# Mutating a minibinder against a NusA-like factor

The target is the NusA-like transcription termination signal-binding factor of a Candidatus Woesearchaeota archaeon, possibly one domain of it.

Target sequence: MVIKLNADTIFQMRLFRDITYVSCTDCFQVNNTLIFVTKKGDVGKAIGPQGRNIKTLRDKTNKNIKILEQSADCCSLIKNYLFPIKPKNCELVDQDGRQTAQIEFNSSRERRYLLDNQQRGLKELKEIVARYYSAVKDIRIL

Starting binder sequence: GPSEELRELFMYVLNQLFSISGDPEDVREFVRLFEKALAQAKTAEEAQELFNKLLKEEEEEEQ

Predicted starting complex, target first:
């Protein structure tokens, strides 16, 4: 069986373009959050004046909406996810062919962004990373 | 212009924080600090730098 395109994904990508006038490069869902990936520089256009496009997308899909900037590598993706928090460091560590992304924060308050609410943010980030970087097996917060 | 672009960024950040935070007090504090950074910043990068500076300073004062 070859990979099948998800009909919901195709519909949601078209809806995104119709509302925002920006093409997304990917669309997928994590729990009740619908994630649209855009090219660098397109995030502001996608959000729209006073967040109007985000509100319309939420109304039409009945889901939380996240717009994620396309990234060249795993640590860039993680930094985009964490915006506006800027981690002290993010690096990939390879051990026996298994890669782990290690995130160092400047404070305990910053760590709560990923760890609060039963690690909801960290779990979401792991699913996003797994979608794009299959060699990365874990994300560790130092 | 730049101020409208930064306000759109603020609305996006606010929406993100409400969707994942388990502690409303942390959300309010992050929003307060990011709003303060936006008042001083001319670009999104400057806003991010100022926000992180303010966040670090607030933690140090609490210790």
């Amino acid at each position: 069986m070859v990979i099948k395109l998800n009909a919901d994904t195709i519909f949601q990508m078209r809806l995104f373009r119709d509302i925002t006038y920006v093409s997304c490069t990917d669309c997928f869902q994590v729990n009740n959050t619908l994630i649209f990936v855009t090219k660098k520089g397109d995030v502001g256009k996608a959000i729209g004046p006073q967040g109007r496009n985000i509100k319309t997308l939420r109304d039409k899909t009945n889901k939380n909406i996240k717009i994620l900037e396309q990234s060249a590598d795993c640590c860039s993706l993680i930094k985009n996810y964490l915006f506006p928090i800027k981690p002290k460091n993010c690096e990939l560590v390879d051990q026996d062919g298994r890669q782990t992304a290690q995130i160092e924060f400047n404070s305990s308050r910053e760590r709560r962004y990923l760890l609060d609410n039963q690690q909801r943010g960290l779990k979401e980030l792991k699913e996003i990373v797994a979608r794009y970087y299959s060699a990365v097996k874990d994300i560790r917060i130092l | 212009g730049p101020s409208e672009e930064l306000r759109e960024l603020f609305m996006y950040v606010l929406n993100q924080l409400f969707s994942i935070s388990g502690d409303p007090e942390d959300v309010r504090e992050f929003v307060r600090l990011f709003e303060k950074a936006l008042a001083q910043a001319k670009t999104a990068e400057e806003a991010q730098e100022l926000f992180n500076k303010l966040l670090k300073e607030e933690e140090e004062e609490e210790q």

The site spans target helices bearing I47, Y81, R109 and Y113, a strand from N64 to I67, and a loop from F83 to K86. The 63-residue binder meets it with three helices. All structures and binding changes described here are computed, not measured. Each variant is compared with the reference, the best design up to that point.

## Q to D at position 16, N to W at 52, E to Q at 59

Per the model, these three mutations together probably impair recognition of the target. In the reference, binder Q16 in helix 1 hydrogen-bonds to target K66. In helix 3, N52 bonds to the backbone of target P84 and K86, and E59 to target S108. The variant has no reliable placement. A bulky tryptophan may crowd the loop, but no mutation is isolated, and none is kept.

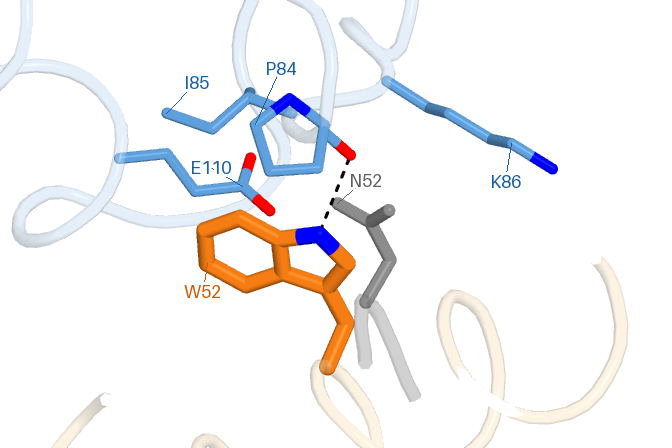
N to W at position 52 beside target P84, I85, K86 and E110, with the old side chain gray, the new one orange and target residues blue. Dashes in these pictures mark polar contacts in a single prediction; only those that persist from model to model count as bonds in the text.

## E to L at position 62

In terms of predicted binding, E to L at position 62 leaves the binder on par with the reference. The glutamate, at the end of helix 3, forms a salt bridge with target R109, which leucine only grazes. New packing elsewhere, including binder F30 against target Y113, may compensate, or this terminal bridge may contribute little. The reference stays.

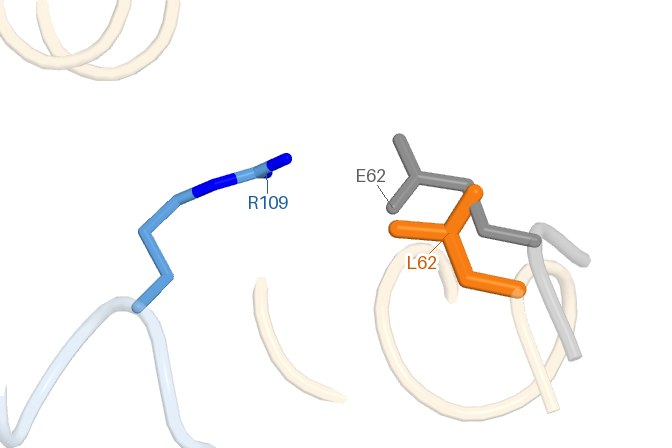
E to L at position 62 beside target R109.

## L to R at position 9, Q to D at 48

For this pair of mutations, predicted binding is lower. Binder L9 in helix 1 and Q48 in helix 3 both rest against target F83, and Q48 also covers P84. The variant cannot be placed with confidence and is dropped. Charged groups plausibly suit this nonpolar patch poorly, although either mutation could be responsible.

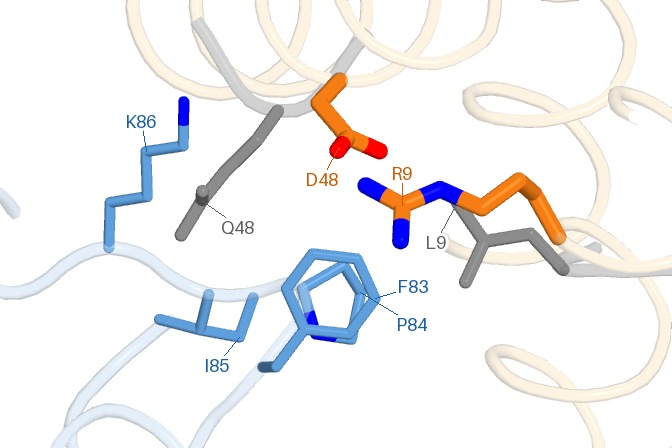
L to R at position 9 and Q to D at 48, with target F83, P84, I85 and K86.

## L to D at position 55

With L to D at position 55, computed binding deteriorates relative to the reference. The leucine, in helix 3, lies against target R109 and E110, and its replacement leaves no dependable model of the complex. Aspartate offers less nonpolar surface and could bring a negative charge near E110, which may explain the loss. Leucine is retained.

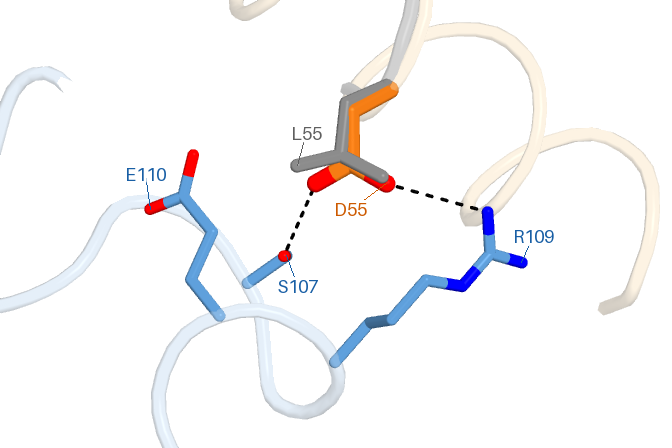
L to D at position 55, with target S107, R109 and E110.

## G to H at position 22, N to Q at 52

In the modelled complex, this double variant binds less favorably than the reference. Binder G22, in the loop after helix 1, just brushes target D116 and N117, while N52 bonds to the target backbone at P84 and K86. No trustworthy arrangement emerges. The binder loop may need glycine's flexibility, or the longer glutamine may disrupt those bonds. The pair is discarded.

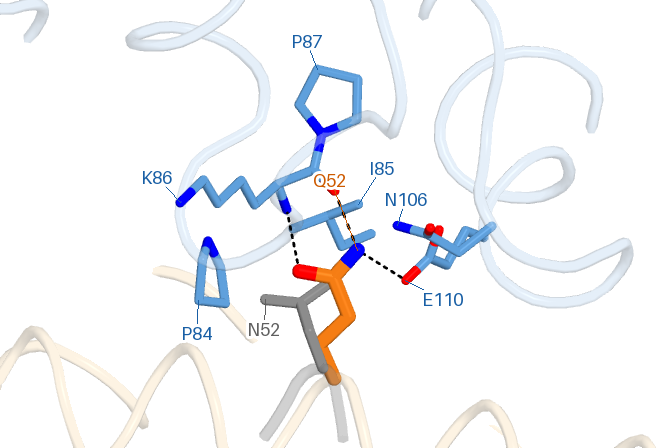
N to Q at position 52, with target residues P84 to P87, N106 and E110.

## M to Y at position 11, S to T at 19, N to Q at 52

The binder with these three mutations is predicted to be tighter than the reference. In helix 1, M11 hardly reaches target Q50, whereas Y11 lies against both Q50 and G51, as suits a flat ring on a glycine-containing loop. Binder T19 hydrogen-bonds to target K66, replacing the backbone bond from S19 to target R120. Binder Q52 gives up the asparagine's backbone bonds and rests on target N106.

The gain cannot be assigned to one mutation, but glutamine at 52 is tolerated here, which casts suspicion on H22 in the preceding variant. All three mutations enter the new reference.

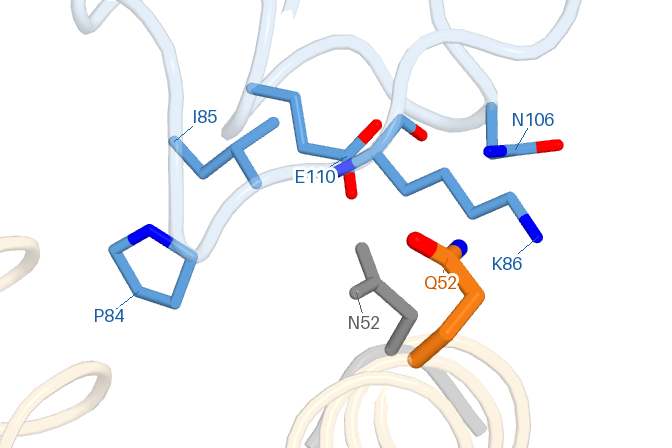
N to Q at position 52, with target P84, I85, K86, N106 and E110.

## N to H at position 15

Per the model, N to H at position 15 probably impairs recognition severely. From helix 1, the asparagine touches target I54 and hydrogen-bonds to R58 and the backbone of I65. With histidine, the binder has no convincing position on the target. The small amide seems to fit the strand edge in a way that the larger ring cannot, and it is retained.

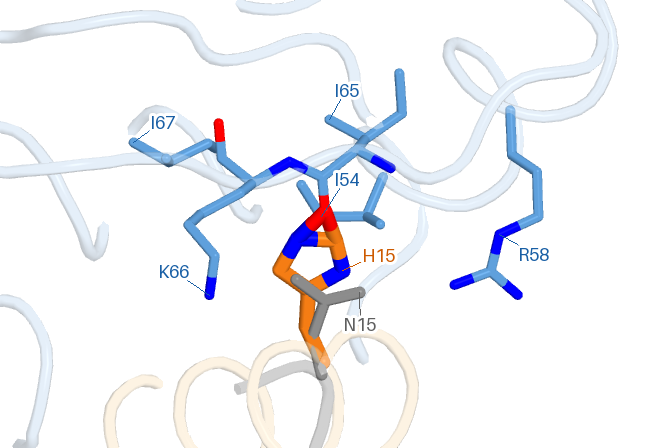
N to H at position 15, with target I54, R58, I65, K66 and I67.

## I to T at position 20

In terms of predicted binding, I to T at position 20 makes the binder far superior to the reference. At the end of helix 1, isoleucine packs against target Y81 and Y113. Threonine keeps both contacts, adds hydrogen bonds to K66 and Y113, and bonds to R120 through its backbone. Binder S21 also gains a backbone bond to R120, while binder Y12 and Q16 lose hydrogen bonds.

Threonine keeps isoleucine's branched shape but adds a hydroxyl, which plausibly suits a spot lined by both aromatic rings and polar groups. This variant becomes the reference.

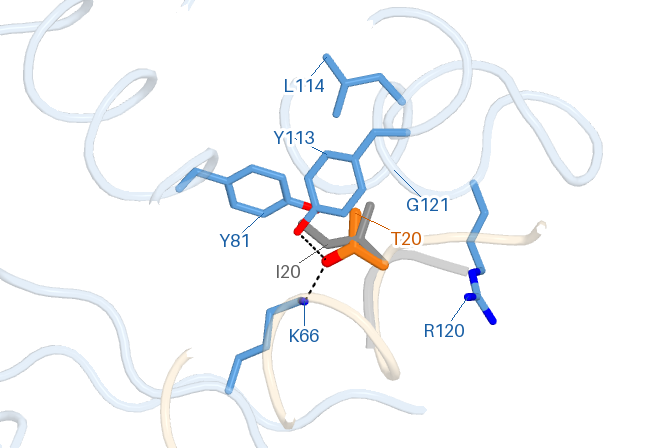
I to T at position 20, with target K66, Y81, Y113 and R120.

## F to L at position 34

For F to L at position 34, predicted binding is lower. The phenylalanine reaches from helix 2 to target F83 and P84, whereas leucine makes no consistent contact. The bond from binder T20 to target Y113 also disappears. Nonpolar character alone seems insufficient without the ring's reach, so F34 stays.

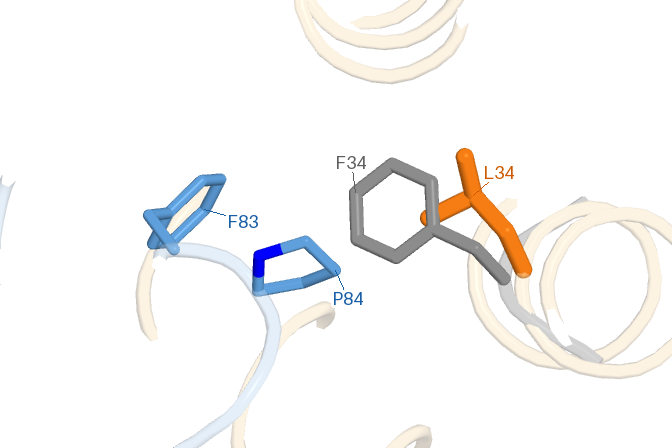
F to L at position 34, with target F83 and P84.

## V to A at position 13, T to Q at 20

With these two helix 1 mutations, computed binding deteriorates sharply. Binder V13 covers target F83 and P84, but alanine touches only P84. Binder Q20 still packs against both target tyrosines and bonds to K66, but trades the bonds to Y113 and R120 for one to Y81. Thinner packing, the longer side chain at 20, or both may outweigh the few contacts gained elsewhere. Neither mutation is kept.

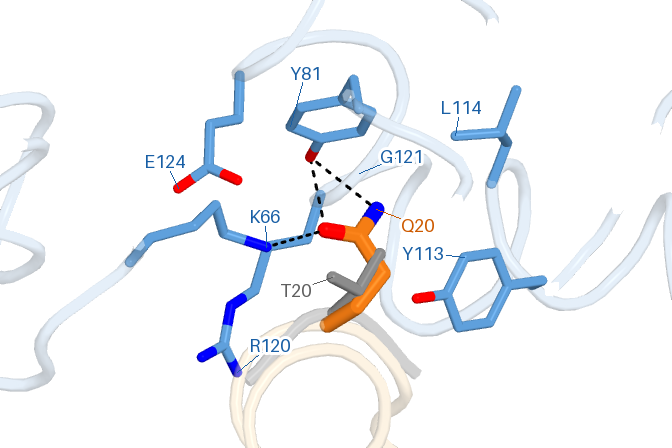
T to Q at position 20, with target K66, Y81, Y113 and R120.

## E to I at position 49

In the modelled complex, the variant with E to I at position 49 binds about as favorably as the reference. The helix 3 glutamate forms a salt bridge with target K86, and isoleucine has no lasting target contact. The bridge apparently adds little, perhaps because water competes for both charges. The reference is unchanged.

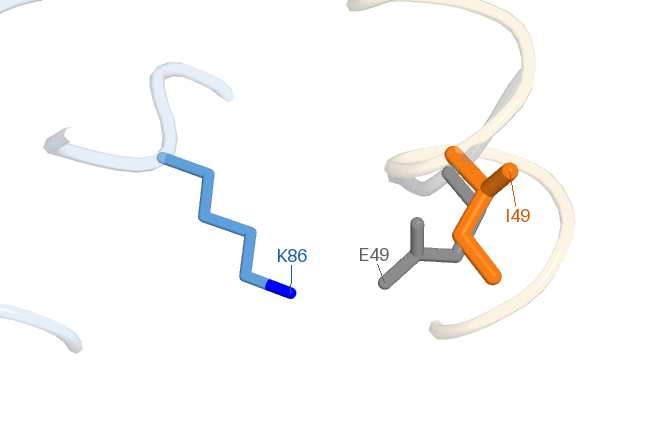
E to I at position 49 beside target K86.

## D to N at position 23, E to I at 29

This double variant is predicted to be a tighter binder than the reference. In the binder's first loop, D23 sits near the like charge of target D116, and neutral N23 forms a hydrogen bond with it instead. In helix 2, E29 only skims target R109 in the reference, while I29 packs against it. Binder E59 also gains a salt bridge with R109.

Relief of repulsion and better coverage of the arginine are both plausible causes, and they are not tested separately. Both mutations pass into the new reference.

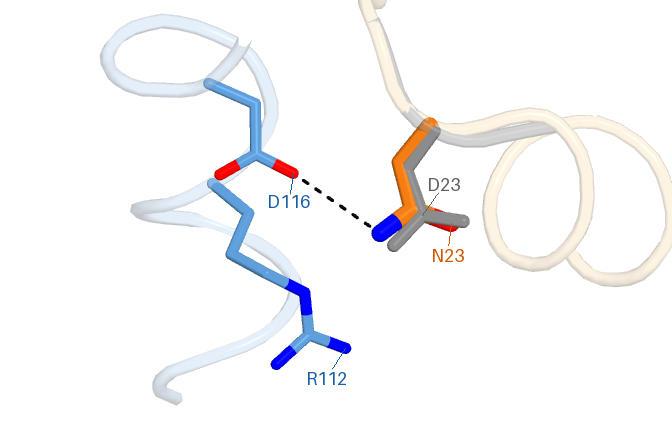
D to N at position 23, with target R112 and D116.

## V to E at position 13, F to M at 30, E to R at 59

Per the model, this trio probably impairs recognition greatly. In the reference, binder V13 covers target F83 and P84, F30 in helix 2 lies against I85 and R109, and E59 pairs with R109. The variant yields no credible complex and is dropped. It puts a charge at a nonpolar contact, removes a ring and may set one arginine against another, any of which could contribute.

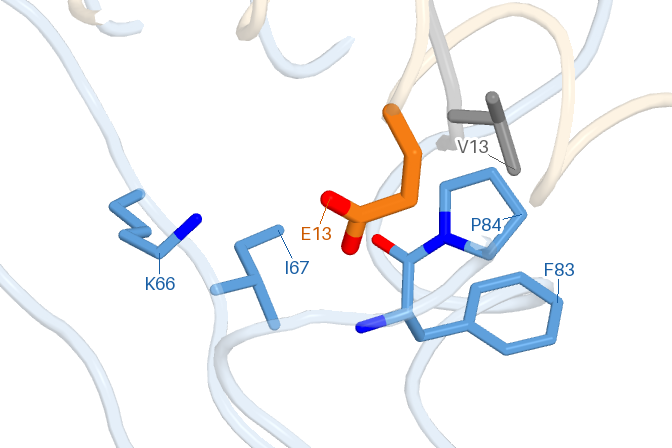
V to E at position 13, with target K66, I67, F83 and P84.

## Q to E at position 52

In terms of predicted binding, Q to E at position 52 leaves the binder level with the reference. Both residues rest on target K86. Glutamate adds hydrogen bonds to the K86 backbone and to N106, but brings its charge close to target E110. These effects may cancel, and glutamine remains.

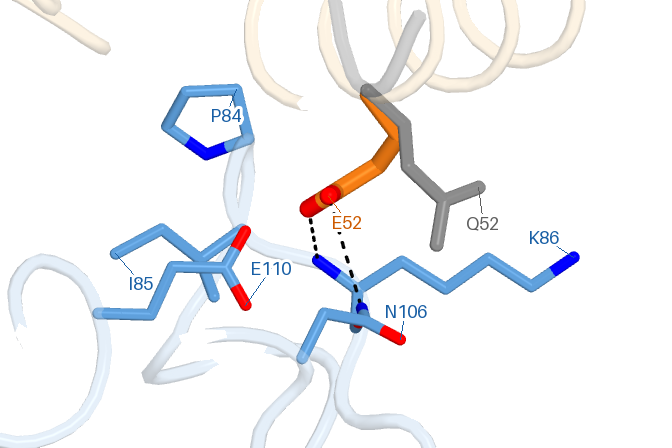
Q to E at position 52, with target P84, I85, K86, N106 and E110.

## L to I at position 9, D to E at 26, L to F at 55

For these three mutations, predicted binding is lower. Binder I9 keeps the contact with target F83, and F55 touches R109 as well as E110. In helix 2, D26 forms salt bridges with target R109 and R112, but E26 keeps only the first, although it is no longer close to target D116. Binder Q16 and T20 also lose backbone bonds to the target. The missing bonds may explain the decline, but no single mutation can be blamed. The reference stands.

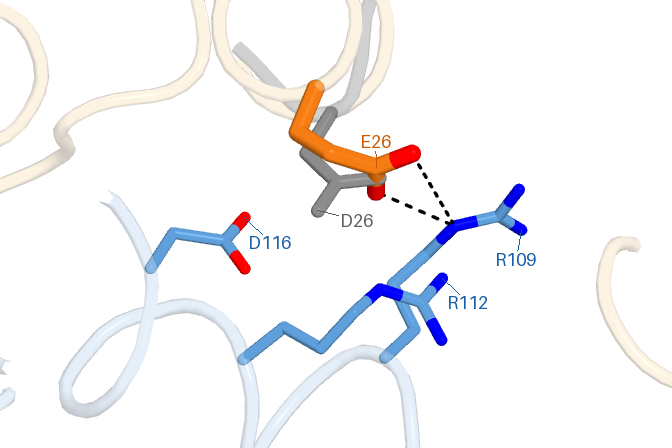
D to E at position 26, with target R109, R112 and D116.

## A to G at position 44

With A to G at position 44, computed binding is essentially unchanged. Either residue in helix 3 makes only glancing contact with target F83, so the methyl group seems to add little. Alanine is retained.

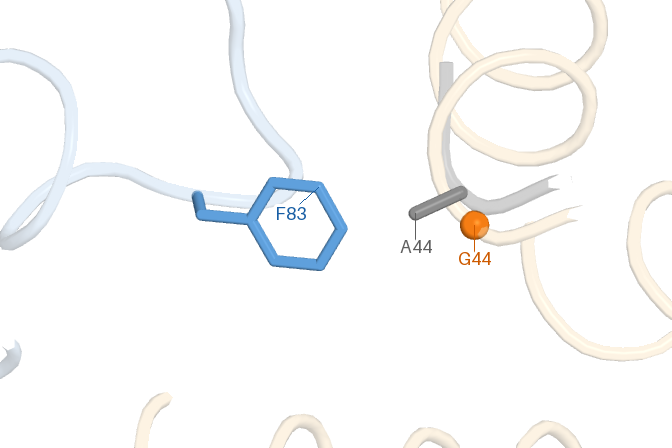
A to G at position 44 beside target F83.

## Final design and target preferences

The best design carries Y11, T19, T20, N23, I29 and Q52. It is predicted to bind far better than the start, with a confidently modelled interface.

Final binder sequence: GPSEELRELFYYVLNQLFTTSGNPEDVRIFVRLFEKALAQAKTAEEAQELFQKLLKEEEEEEQ

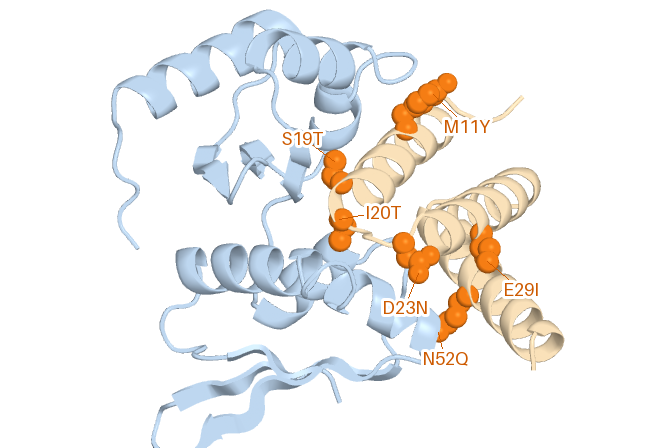
The final complex, with the target pale blue, the binder pale orange and side chains that differ from the start as orange spheres.

The predictions favor nonpolar coverage of target F83, P84 and I85, supplied by binder L9, V13, F30, F34 and F51, with a ring preferred over leucine at 34. They also favor compact polar residues in helix 1: N15 at the target's strand edge, and T20 among K66, Y81 and Y113, the clearest single gain.

Around target R109, the favored design combines nonpolar I29 and L55 with acidic D26 and E59, and it places neutral N23 beside target D116. Binder Y11, T19, N23, I29 and Q52 are supported only as parts of combinations. The salt bridges from binder positions 49 and 62 appear individually dispensable, and position 52 accepts glutamine or glutamate.

The predictions disfavor histidine at binder position 15, leucine at 34 and aspartate at 55. On the weaker evidence of combined mutations, they also disfavor charges facing target F83 and P84, and histidine in place of binder G22.